Student: What is the target?

Tutor: A nucleotide-binding universal stress protein of the UspA family, from Gammaproteobacteria. The site combines hydrophobic side chains on helices and a strand with flanking loops, one rich in glycine.

Student: The target sequence is: MSDTPQKLLVAVDGSKGSGEAVSLACGLAKRLGVPVELVFVFQTASEALIGLPGGGISREDRKFFVPGAIEKLEEEASEAVFRAARKAVGDADVTIEEKTIFGLPADMLLNHADEVPGAMIVMGRRGHSNVTELFLGSVSQRVIHKAKCPVLLAP

The starting binder, an 87-residue miniprotein, is: QLSPILIFFAQFAANKEIGKKILEIFKKILKRRIKKEGGKSKELYELLEDLEELEDDENLEKFKNKTPAEAIEIIKKILEEKKKKNQ

Predicted structure:
Amino acid sequence: MSDTPQKLLVAVDGSKGSGEAVSLACGLAKRLGVPVELVFVFQTASEALIGLPGGGISREDRKFFVPGAIEKLEEEASEAVFRAARKAVGDADVTIEEKTIFGLPADMLLNHADEVPGAMIVMGRRGHSNVTELFLGSVSQRVIHKAKCPVLLAP
Amino acid sequence: QLSPILIFFAQFAANKEIGKKILEIFKKILKRRIKKEGGKSKELYELLEDLEELEDDENLEKFKNKTPAEAIEIIKKILEEKKKKNQ
């Protein structure tokens, strides 16, 4: 059990809501004297393909997702997401790290947090807004339910 | 209601460059699957047409700075308007 966070993991997706989470995390990390790691989870396309007419993922479909093609798309997505997040960081006097991971957002964020000693997860809250983000709402709920580390929800 | 491909796209549509590349990849996959099935699936053709509609620069711009939930609603509106024009 960690009494004090040693690193803040901020889930980012390029939205304004994740930017507010970044700002909150930077303020807290400065007071704690700890680094912030911005975490983008690039959700894989394989689950999207399972629902297509004709059944599962064909051998030929998988060829469009060979590492080179997906990595280039991931690199472009990550650059855009982190660029938006850096605007929220601004000139904060805090060590910032950036990391992209692949898979289902909640599960991969949780797995990553389990591997980071003293992690605290920071993410946006969507609970009472009628403009609820579908994936971020379910992601937040699953993270809160399953996390073994502290979780901070930014309003 | 929406195809999982469109839900996946909505997750990243806030960035125009990323969204466009995702649509291009799925269009290639749909075209190949249509060819392999001999053009039998009306659903695959309809999906391909939907992706082509979303690729329009004017439509891609609508997703800028939108959350995934907001993007899903924009996709629904675009596709509903497409159906009305095609009547």

How should I read the outcomes?

Tutor: All structures and binding effects here are a model's predictions, presumably reasonable but not measured.

Student: The binder's Ile5, in helix 1, rests against target Leu52. If we change isoleucine 5 to valine, should we expect improvement?

Tutor: Yes, improvement is expected, and this becomes the baseline. Valine only grazes target Ala48, Leu49 and Leu52, while binder Phe8 gains contact with target Phe65. A smaller side chain may let the helix settle better.

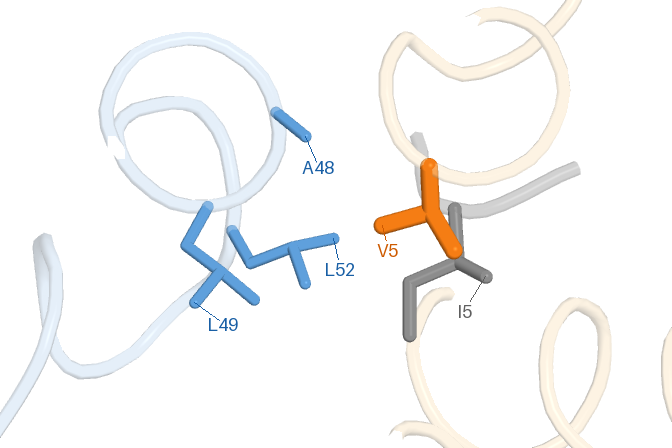
Isoleucine 5 (gray) to valine (orange), with target Ala48, Leu49 and Leu52 (blue). Throughout, dashed lines are the polar contacts of just the one model drawn; the discussion ignores those that don't recur across predictions.

Student: Ile29, in binder helix 2, touches target Leu49, Asp61, Phe64 and Phe65. Does isoleucine 29 to tyrosine help or harm?

Tutor: It harms predicted binding. The ring moves to target Leu52 and the glycine-rich loop, hydrogen-bonding to Gly55's backbone. Binder Arg33 loses its salt bridge to target Asp61, perhaps part of the cost.

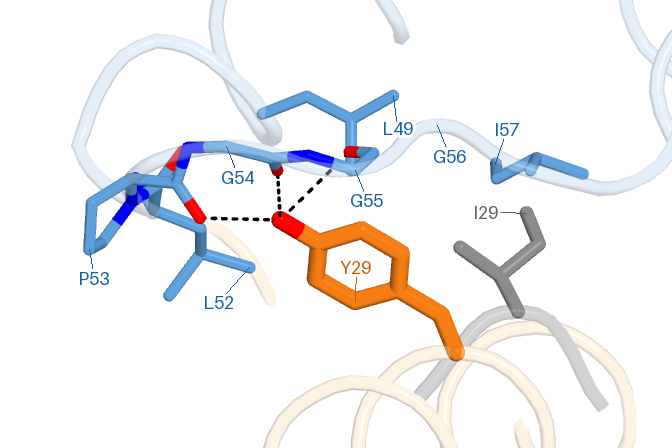
Isoleucine 29 to tyrosine, with target Leu49 and Leu52 through Ile57.

Student: Binder Phe8 lies against target Thr44, Ala45, Ala48 and Phe65. Does phenylalanine 8 to methionine affect binding?

Tutor: It seems to: predicted binding weakens. Methionine keeps those contacts except Phe65. A flexible chain probably fills this space less well than a rigid ring.

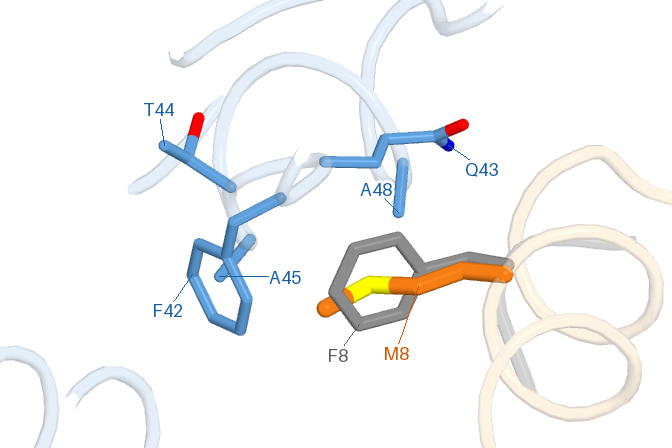
Phenylalanine 8 to methionine, the old binder overlaid on the new pose, with target Phe42 through Ala45 and Ala48.

Student: Binder Phe12 meets target Phe42 and Leu73. Would phenylalanine 12 to valine beat the baseline?

Tutor: Most likely, yes, so it carries forward. Valine touches only Leu73, but binder Ala69 gains a backbone hydrogen bond with target Asp13. Less bulk may let the distant helix 5 seat itself.

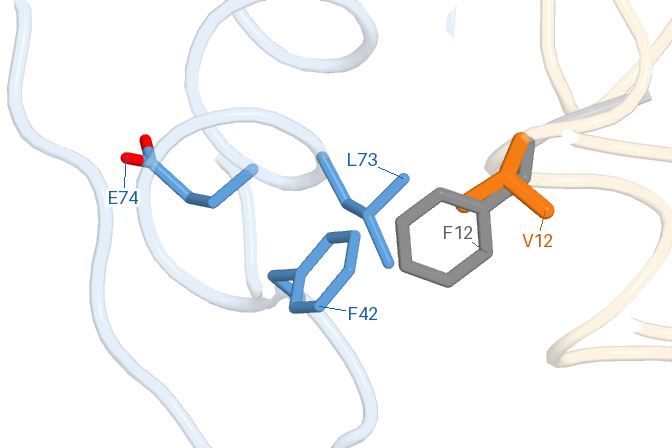
Phenylalanine 12 to valine, with target Phe42, Leu73 and Glu74.

Student: Binder Gln11 touches target Phe42 and Gln43, hydrogen-bonding to the latter's backbone. Should we expect improvement from glutamine 11 to threonine?

Tutor: No, expect a steep decline. The variant has no reliably predicted pose, so its contacts are uncertain. Threonine may be too short to make that bond.

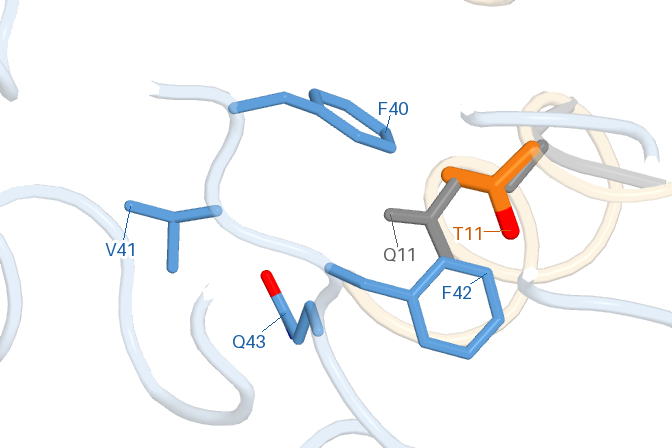
Glutamine 11 to threonine, with target Phe40 through Gln43.

Student: Besides its backbone bond, binder Ala69 presses against target Asp13 and Ser15. Does alanine 69 to glycine help or harm?

Tutor: It helps greatly in the prediction, giving a new baseline. Glycine keeps the bond and sheds the packing, suggesting that even a methyl group crowds this target loop.

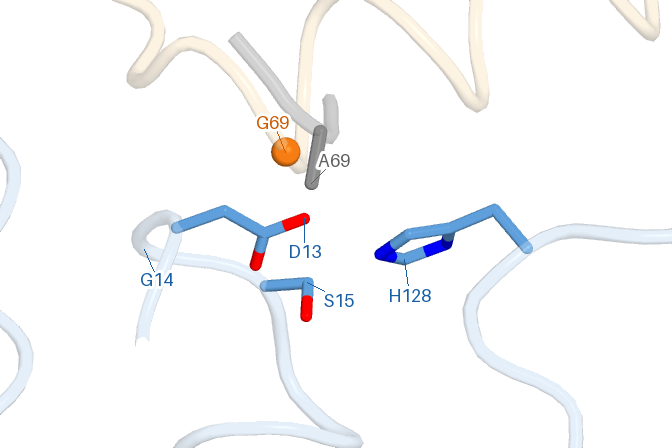
Alanine 69 to glycine, with target Asp13, Gly14, Ser15 and His128.

Student: Binder Ile29 now touches target Leu49 and Asp61. Does isoleucine 29 to valine affect binding?

Tutor: It doesn't appear to in the model, so isoleucine stays. Valine keeps both contacts, suggesting the extra carbon adds little.

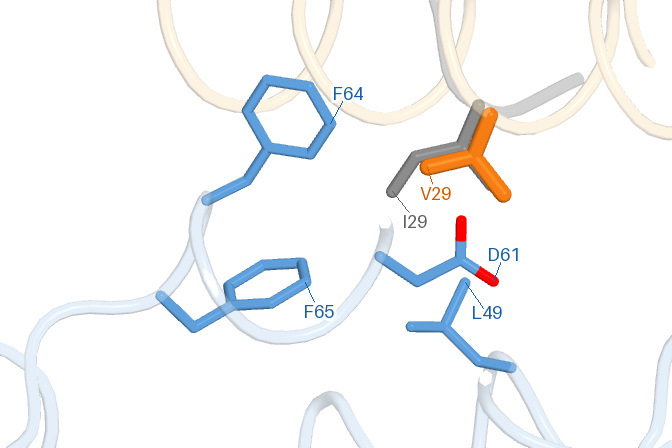
Isoleucine 29 to valine, with target Leu49, Asp61, Phe64 and Phe65.

Student: Binder Val12 touches target Leu73. Would valine 12 to tyrosine beat the baseline?

Tutor: Probably not; it is predicted to fall far short. Tyrosine reaches target Phe42, Ile70, Leu73 and Glu74, but binder Phe8 loses Phe42. Like phenylalanine here, it may be too bulky despite its extra contacts.

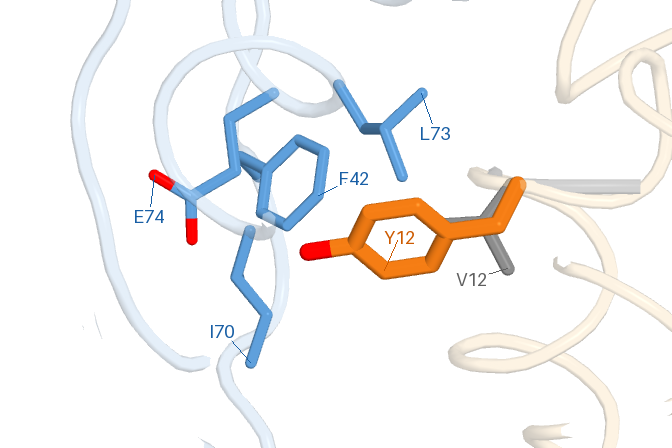
Valine 12 to tyrosine, with target Phe42, Ile70, Leu73 and Glu74.

Student: Binder Ile29 still sits against target Leu49 and Asp61. On this baseline, should isoleucine 29 to tyrosine improve things?

Tutor: No, expect no meaningful change. Tyrosine touches target Leu52 and Ile57 and hydrogen-bonds to Ser58's backbone, while binder Lys28 replaces Arg32 in pairing with target Asp61. Gains and losses may cancel this time, so a replacement's effect can depend on its surroundings.

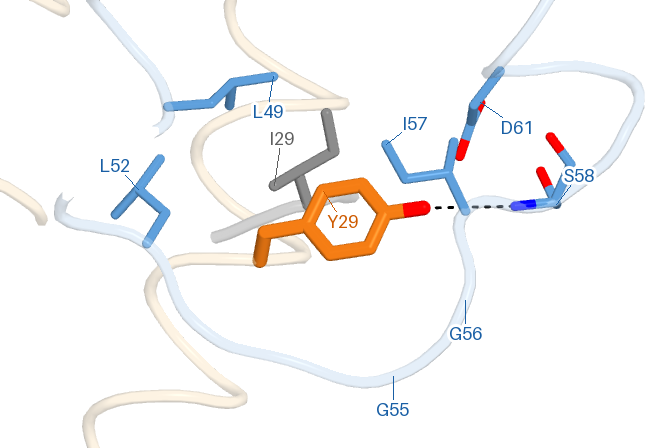
Isoleucine 29 to tyrosine, with target Leu49, Leu52, Gly55 through Ser58, and Asp61.

Student: Leu44, in binder helix 3, leans on target Pro53. Does leucine 44 to isoleucine help or harm?

Tutor: Neither, really, by prediction, so leucine stays. Isoleucine also covers Pro53, presumably offering a similar hydrophobic surface.

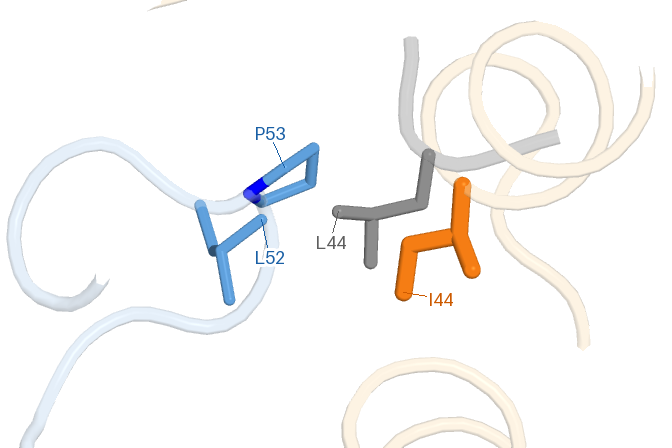
Leucine 44 to isoleucine, with target Leu52 and Pro53.

Student: Ser3, in the binder's opening loop, just brushes target Leu52. Does serine 3 to glutamine affect binding?

Tutor: No effect is predicted, and serine stays. Glutamine finds no lasting partner, probably because this position is peripheral.

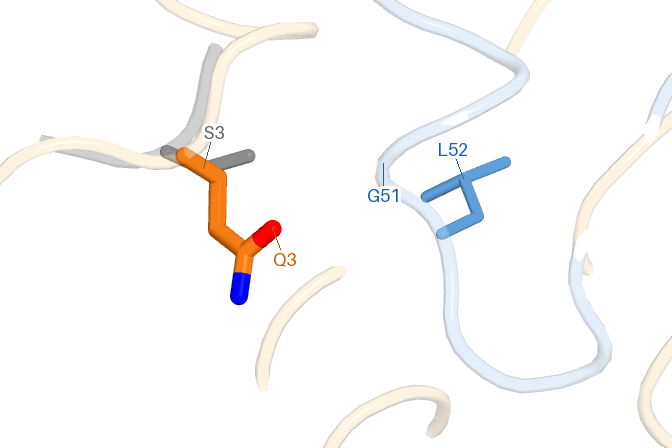
Serine 3 to glutamine, with target Gly51 and Leu52.

Student: Binder Gln1 has no stable target contact. Would glutamine 1 to serine beat the baseline?

Tutor: Probably not; they are predicted to be even, so glutamine stays. Serine only skims target Ser138, likely too lightly to matter.

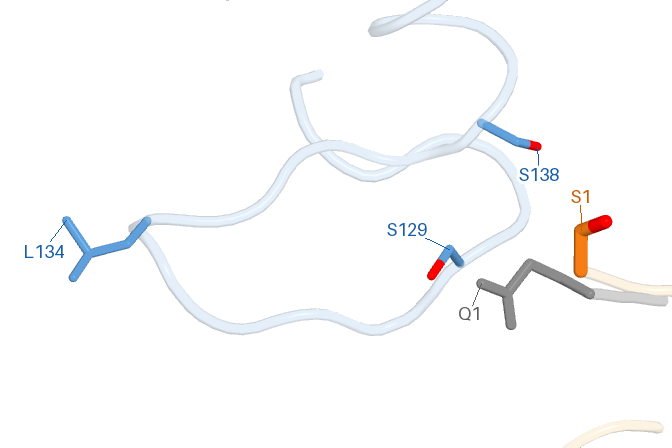
Glutamine 1 to serine, with target Ser129, Leu134 and Ser138.

Student: Binder Gln11 still touches target Phe42 and bonds to Gln43's backbone. Should we expect improvement from glutamine 11 to glycine?

Tutor: No, expect a decline. Glycine loses the bond and hardly reaches target Phe42 and Ala77. Together with threonine, this suggests that glutamine's long reach and amide matter.

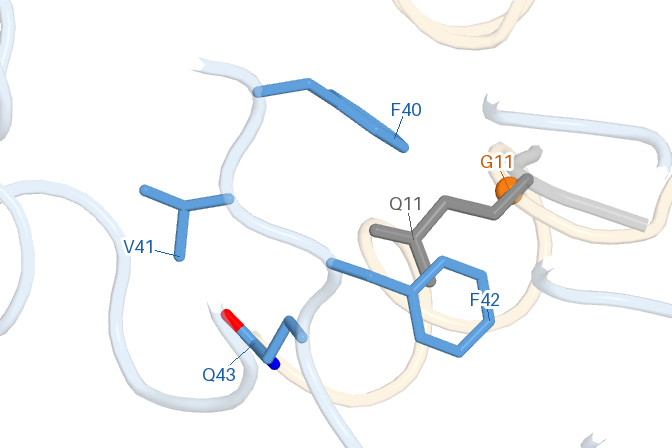
Glutamine 11 to glycine, with target Phe40 through Gln43.

Student: Binder Arg33 hydrogen-bonds to the backbone of target Leu49, Pro53 and Gly56, and lies against Leu52 and Gly55. Does arginine 33 to phenylalanine help or harm?

Tutor: Neither, as modelled, so arginine stays. The ring covers target Leu52, Gly54 and Gly55, and nearby binder residues gain packing, which may offset the lost bonds.

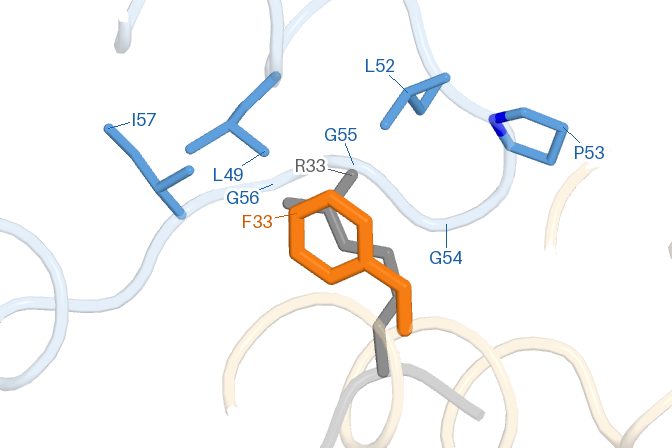
Arginine 33 to phenylalanine, with target Leu49 and Leu52 through Ile57.

Student: Binder Gly69 has its backbone bond with target Asp13. Does glycine 69 to threonine affect binding?

Tutor: It seems to: predicted binding weakens sharply. The pose shifts, threonine makes no stable contact, and binder Thr67 loses its hold on target Gly14. As with alanine, there seems to be little room for a side chain.

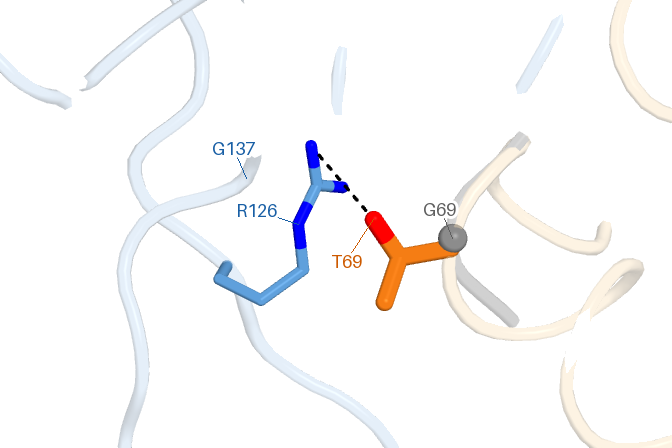
Glycine 69 to threonine, the old binder overlaid on the new pose, with target Arg126 and Gly137.

Student: Which design comes out best?

Tutor: The one combining isoleucine 5 to valine, phenylalanine 12 to valine and alanine 69 to glycine. It is predicted to bind far better than the start, with a confidently modelled interface.

Its sequence is: QLSPVLIFFAQVAANKEIGKKILEIFKKILKRRIKKEGGKSKELYELLEDLEELEDDENLEKFKNKTPGEAIEIIKKILEEKKKKNQ

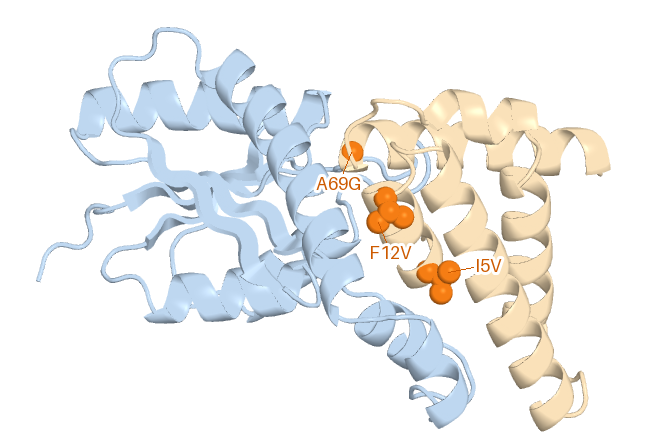
The final complex, with the target pale blue, the binder pale orange and the changed side chains as orange spheres.

Student: What does this target want from a binder?

Tutor: The predictions favor a close fit over added bulk. In binder helix 1, they favor small hydrophobic residues at 5 and 12, phenylalanine at 8 against target Phe42, Thr44 and Ala45, and glutamine at 11 bonding to target Gln43's backbone. At binder position 69 they favor glycine, whose backbone meets target Asp13, with Thr67 holding target Gly14 alongside.

Binder helices 2 and 3 cover the target from Leu49 to Phe65 and seem more tolerant: isoleucine or valine at 29, arginine or phenylalanine at 33, leucine or isoleucine at 44. The predictions argue against aromatic rings at 12, short residues at 11, methionine at 8 and side chains at 69, while tyrosine at 29 at best breaks even.